The target is the ribosome hibernation promoting factor from Planctomycetota.

Target sequence: MQVIVSARHGQLSAATQERVTEKVEKLRRFFDRITRIEVTVNLENREAPNVEVCVSAEHTSDFVASDTGELSAALDSVIHKLEQQLRKHKEKIQDGHRKPGRKQLEPPSVGDTGDDGEAEQ

Starting antibody Fv, with heavy (HC) and light (LC) chains each numbered sequentially: VH: QVQLVQSGAEVKKPGASVKVSCKASGYTFTSSYMNWMRQAPGQGLEWMGWIHAKTGGTTYADKFQGRVTFTLDTSISTAYMELSRLRSDDTAVYYCARSGPVSVVNVIDYWGQGTLVTVSS VL: DVVMTQSPLSLPVTLGQPASISCRSSQSLVTRFGKRLLHWYLQKPGQSPQLLIYLASNRYSGVPDRFSGSGSGTDFTLKISRVEAEDVGVYYCMQNLHIPPTFGQGTKLEIK

Nothing here is measured in a lab: the structures are predicted, and each effect is judged from the computed interface.

Trial 1 makes LC I99F in CDR-L3, and predicted affinity decreases. The isoleucine has no consistent contact with the target in the starting design, and the phenylalanine variant cannot be placed reliably. The contacts therefore do not explain the cost of the larger ring, and the starting design is retained.

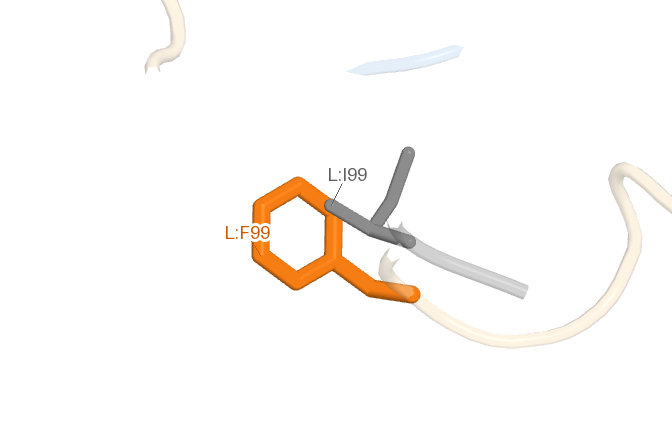
LC I99F, with the old side chain gray and the new one orange; target residues, blue in the close-ups, are too distant to be drawn here. Throughout, dashed lines are the polar contacts of just the one model drawn; some don't hold up in repeat predictions, and the text doesn't count them.

Trial 2, LC T31R in CDR-L1, is predicted to impair binding severely. The threonine lies against target E38 and hydrogen-bonds to it, while the arginine variant yields no dependable model of the complex. Arginine might seem a natural partner for glutamate, but its long side chain probably cannot fit where a short hydroxyl-bearing one does. LC T31 stays.

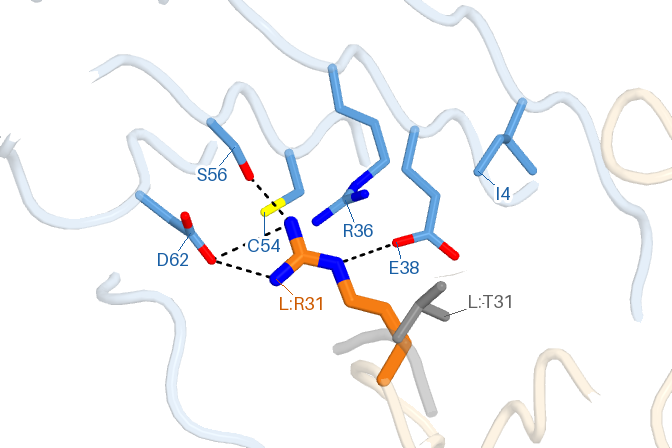
LC T31R, with target residues including I4, R36 and E38.

In trial 3, HC G57D in CDR-H2 is favored by the calculation. Glycine makes no lasting contact here, whereas aspartate forms a salt bridge with R28 on a target helix. The gain plausibly comes from giving that positive charge a partner at a previously unused position. The mutation joins the best design so far.

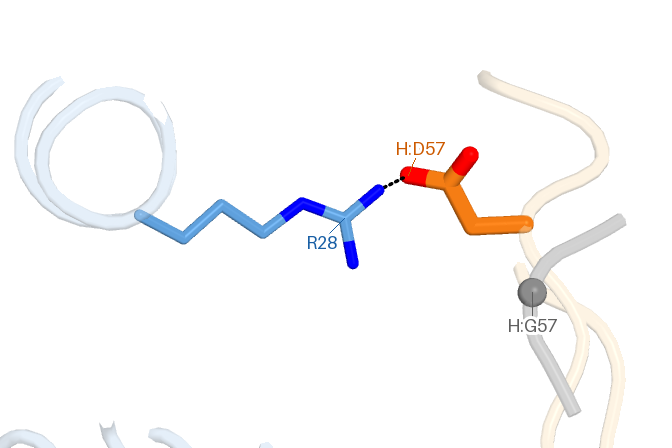
HC G57D beside target R28.

Trial 4 introduces HC H52W, also in CDR-H2, which is expected to reduce affinity. The histidine only grazes target E25, and with tryptophan the arrangement of the complex becomes uncertain. A bulky, mostly nonpolar ring may be a poor neighbor for that carboxylate, though so light a contact gives little to reason from. The histidine is kept.

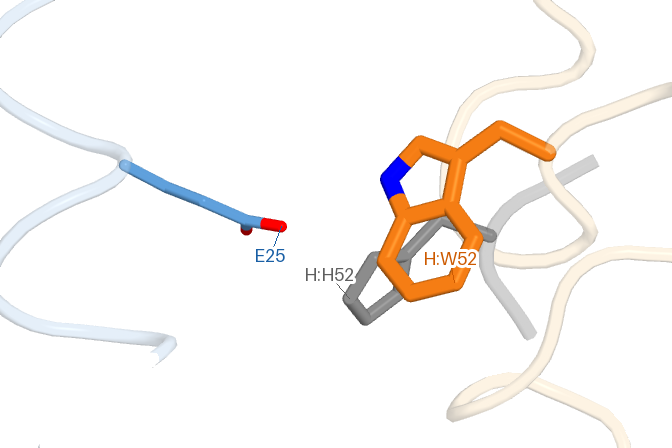
HC H52W beside target E25.

Trial 5, LC F33Y in CDR-L1, is computed to be highly unfavorable. The phenylalanine nestles against the target's strands, touching E38, T40, E52, V53 and C54. Tyrosine adds only a hydroxyl, yet no trustworthy placement emerges. The site may be too snug for the extra atom, or may bury it without a hydrogen-bond partner. The mutation is dropped.

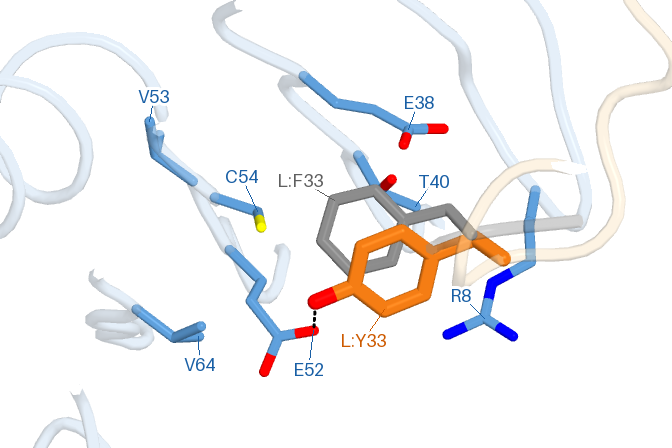
LC F33Y among target residues including E38, T40, E52 and C54.

Trial 6 puts LC F33N at the same position, and predicted affinity decreases sharply. Asparagine is small and polar, so it is unlikely to cover the surface between target E38 and C54 as the ring does. That remains an inference, because this variant's binding geometry is unresolved. The best design so far keeps LC F33.

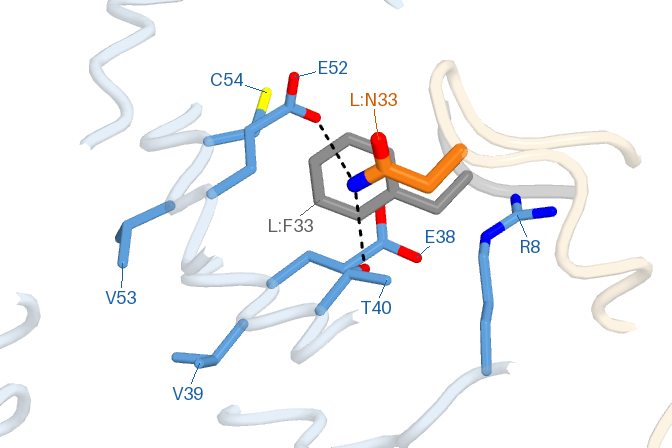
LC F33N among target residues including E38, V39, T40 and C54.

In trial 7, HC V104G in CDR-H3 is expected to enhance affinity. The valine has no stable contact, but glycine makes a backbone-to-backbone hydrogen bond with target V5. Removing a branched side chain probably lets the loop bend or approach closely enough to pair with that strand.

Elsewhere, HC W50 comes to rest on target M1, LC F33 reaches target V39, and LC R32 gains a backbone hydrogen bond with target E38. HC N106 loses its bond to the backbone of target V3. The benefit may thus be spread across the interface, and the mutation is carried forward with HC G57D.

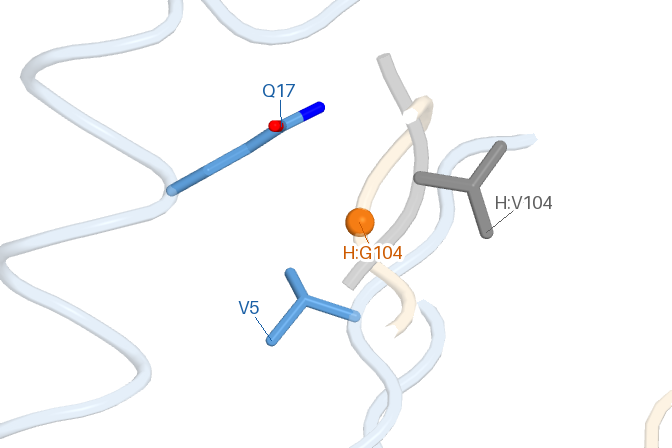
HC V104G with target V5 and Q17.

Trial 8, HC T55N in CDR-H2, leaves predicted affinity essentially unchanged. Neither threonine nor asparagine engages the target consistently, so exchanging these small polar residues appears to matter little. The mutation is not adopted.

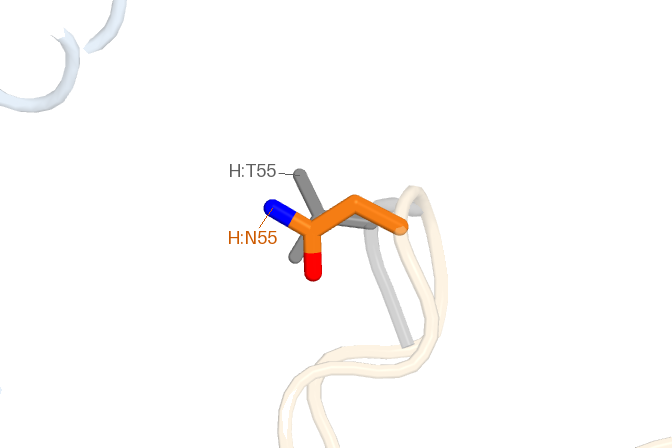
HC T55N, with no target residue near enough to be drawn.

Trial 9 makes LC L37W in CDR-L1 and is strongly disfavored by the calculation. The leucine sits against target Q2 and I4, offering a compact nonpolar surface to the strand. The tryptophan variant has no reliable bound arrangement. Its much larger ring may crowd the strand that CDR-H3 also holds. LC L37 remains.

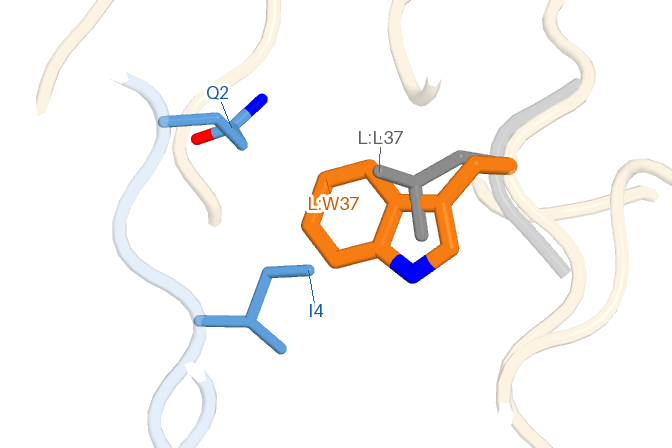
LC L37W laid onto the earlier design's pose, with target Q2 and I4.

In trial 10, LC L97M in CDR-L3 is predicted to improve binding. Both residues lie against target R36 and form a backbone hydrogen bond with it, so the local contacts do not explain the difference. Flexible methionine may follow the arginine's aliphatic stem more closely, and LC F33 also regains a contact with target V53. The best design so far now includes LC M97.

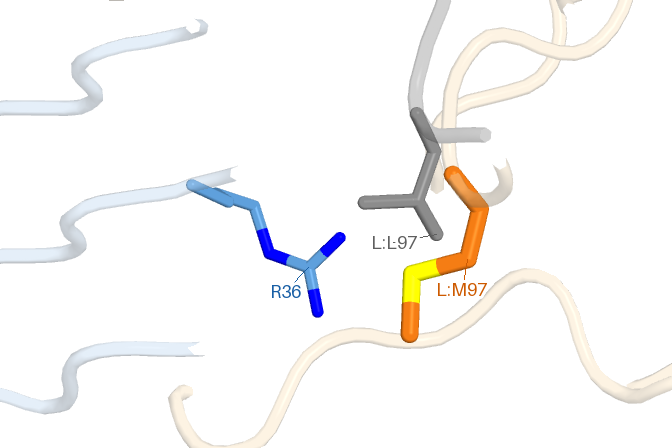
LC L97M beside target R36.

Trial 11, LC F33R, is expected to reduce affinity greatly. Arginine forms salt bridges with target E52 and D116 and still touches target E38. However, it gives up the ring's packing on target V39, T40, E52, V53 and C54, along with the backbone hydrogen bond that LC F33 now makes with target E38. LC T31 also stops packing against that glutamate.

New contacts from HC N106 to target Q2 and from LC K35 to target I4 do not make up the loss. Despite the nearby acidic residues, a fitted nonpolar ring seems more valuable here than charge pairing, and phenylalanine is retained.

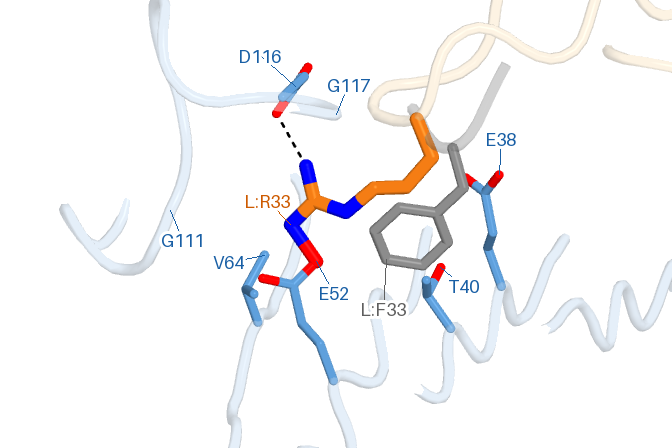
LC F33R with target residues including E38, T40, E52 and D116.

Trial 12 introduces HC V105S in CDR-H3, which is computed to be about neutral. Serine touches target I4 as valine does, and LC T31 picks up a contact with target R36. The contact with target I4 apparently does not require a branched hydrophobic side chain. With no clear gain, valine stays.

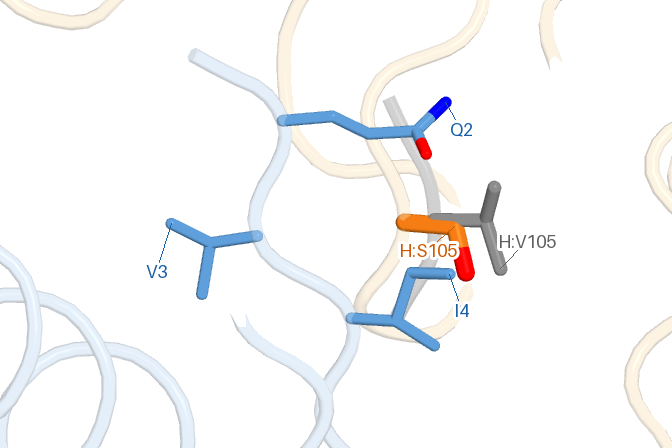
HC V105S with target Q2, V3 and I4.

Trial 13 combines LC F33W and LC L37F, and predicted affinity decreases steeply. Both enlarge residues that already fit against the target: LC F33 on the patch around E38 and C54, and LC L37 on I4. The double mutant cannot be positioned with confidence. Crowding is a plausible cause, but neither mutation is tested alone, so the loss cannot be assigned to one. Both are discarded.

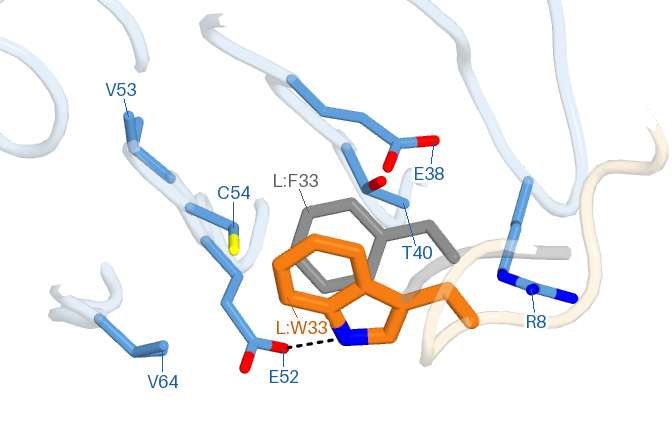
LC F33W among target residues including E38, T40, E52 and C54.

Trial 14 pairs LC I99F with LC P101F in CDR-L3, and the combination is computed to be favorable. By now LC I99 rests against target T35, a contact that phenylalanine preserves. LC P101 has no regular target contact, while its replacement just brushes target Q2. HC W50 loses its contact with target M1.

These modest shifts do not account for the gain, although replacing a proline could reshape the loop. LC I99F alone is disfavored in trial 1, but that background differs, so neither mutation can take sole credit. Both enter the best design so far.

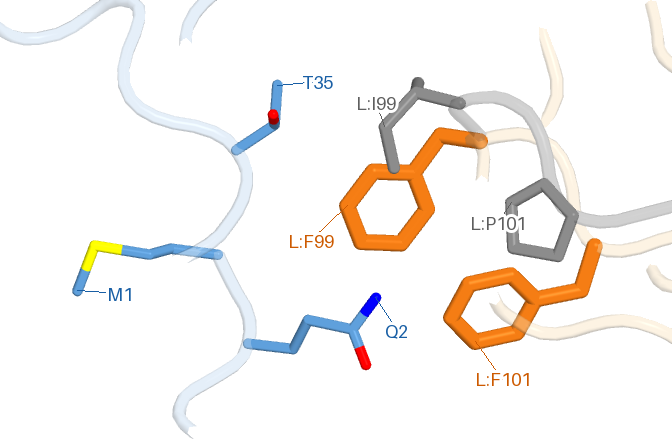
LC I99F and LC P101F with target M1, Q2 and T35.

In trial 15, LC T31I is predicted to impair binding substantially. Isoleucine touches target I4 and R36 as well as E38, but lacks the hydroxyl that bonds to the glutamate. LC F33 also loses its backbone hydrogen bond with target E38 and its contact with target V53.

Polar links appear elsewhere, from LC R32 to target E52, LC K35 to target S6 and LC M97 to target Q2, without offsetting the loss. Together with trial 2, this suggests that the hydrogen bonds around target E38 depend on a small polar residue here. Threonine is kept.

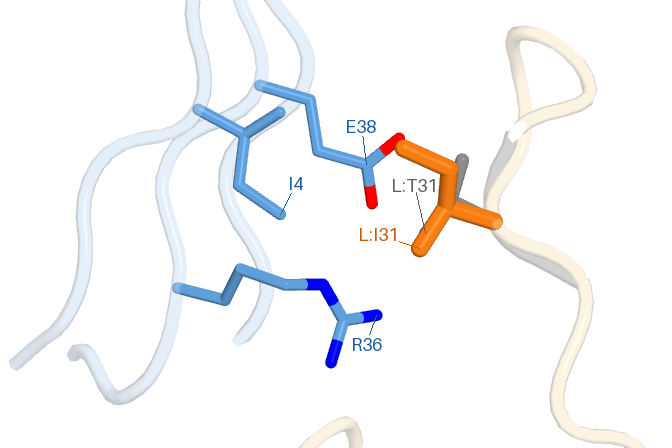
LC T31I with target I4, R36 and E38.

Trial 16, LC R32M in CDR-L1, has little effect on predicted affinity. Methionine preserves the backbone hydrogen bond with target E38 and the packing against target C54, while touching target D62 in place of V64. The backbone and a long side chain seem to count for more here than the positive charge. The best design so far retains arginine.

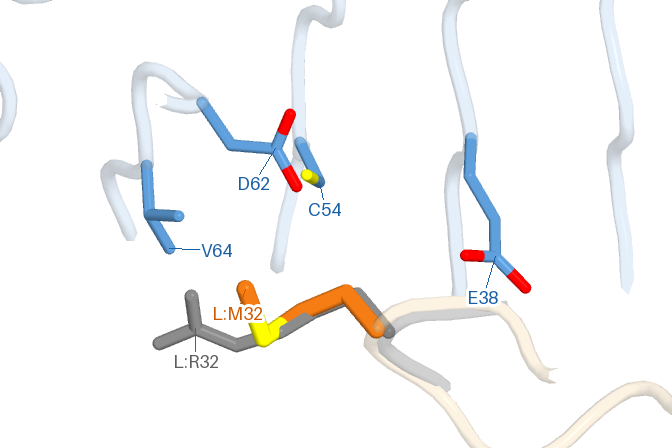
LC R32M with target E38, C54, D62 and V64.

Trial 17 makes LC F101Y, which is disfavored by the calculation. Where phenylalanine only skims target Q2, tyrosine forms a hydrogen bond with it. The contacts alone do not explain the decline, though the new bond may fail to repay the cost of taking a hydroxyl out of water. LC F101 stays.

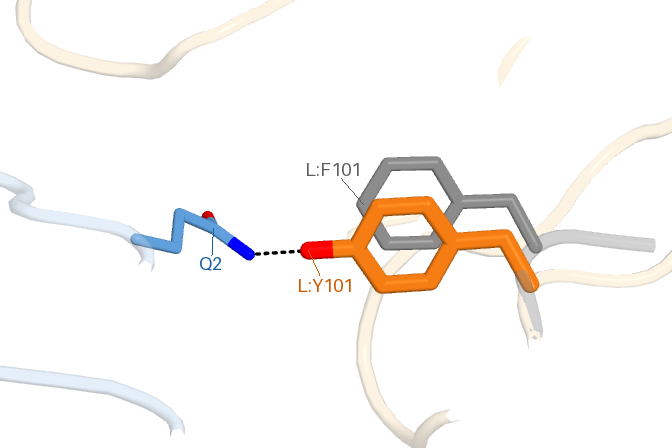
LC F101Y beside target Q2.

The best design overall comes from trial 14 and carries HC G57D, HC V104G, LC L97M, LC I99F and LC P101F. Its predicted affinity increases greatly over the start, and its interface is modelled with confidence.

Final sequence: VH: QVQLVQSGAEVKKPGASVKVSCKASGYTFTSSYMNWMRQAPGQGLEWMGWIHAKTGDTTYADKFQGRVTFTLDTSISTAYMELSRLRSDDTAVYYCARSGPVSGVNVIDYWGQGTLVTVSS VL: DVVMTQSPLSLPVTLGQPASISCRSSQSLVTRFGKRLLHWYLQKPGQSPQLLIYLASNRYSGVPDRFSGSGSGTDFTLKISRVEAEDVGVYYCMQNMHFPFTFGQGTKLEIK

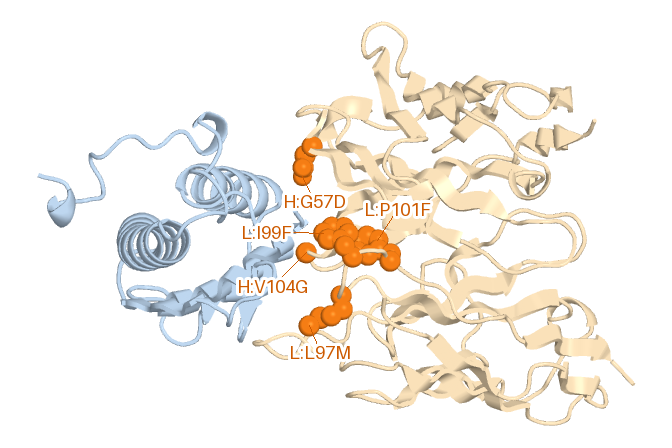
The whole final complex, with the target pale blue, the binder pale orange and the side chains that differ from the start as orange spheres.

Against this target, the predictions favor a binder that holds the strands through close packing and backbone hydrogen bonds. CDR-L1 is the least forgiving region tested. It is best served by phenylalanine at LC 33, covering target E38 to T40 and E52 to C54, by threonine at LC 31, bonding to target E38, and by a moderately sized aliphatic residue, leucine, at LC 37 against target I4.

Around that core, the calculation favors glycine at HC 104 for backbone pairing with target V5, aspartate at HC 57 opposite target R28, and methionine at LC 97 along target R36. Phenylalanines at LC 99 and LC 101 are supported as a pair, near target T35 and Q2. HC Y33, HC W50 and LC N96 hold target M1 and Q2 in the final model, but their side-chain needs are untested. There is some latitude at HC 55, HC 105 and LC 32, which accept asparagine, serine and methionine, respectively.

The predictions argue against added bulk at LC 31, LC 37 or HC 52, polar or charged replacements at LC 33, and a hydroxyl on the ring at LC 101. They also discourage trading the close fit around target E38 for extra salt bridges or hydrogen bonds elsewhere.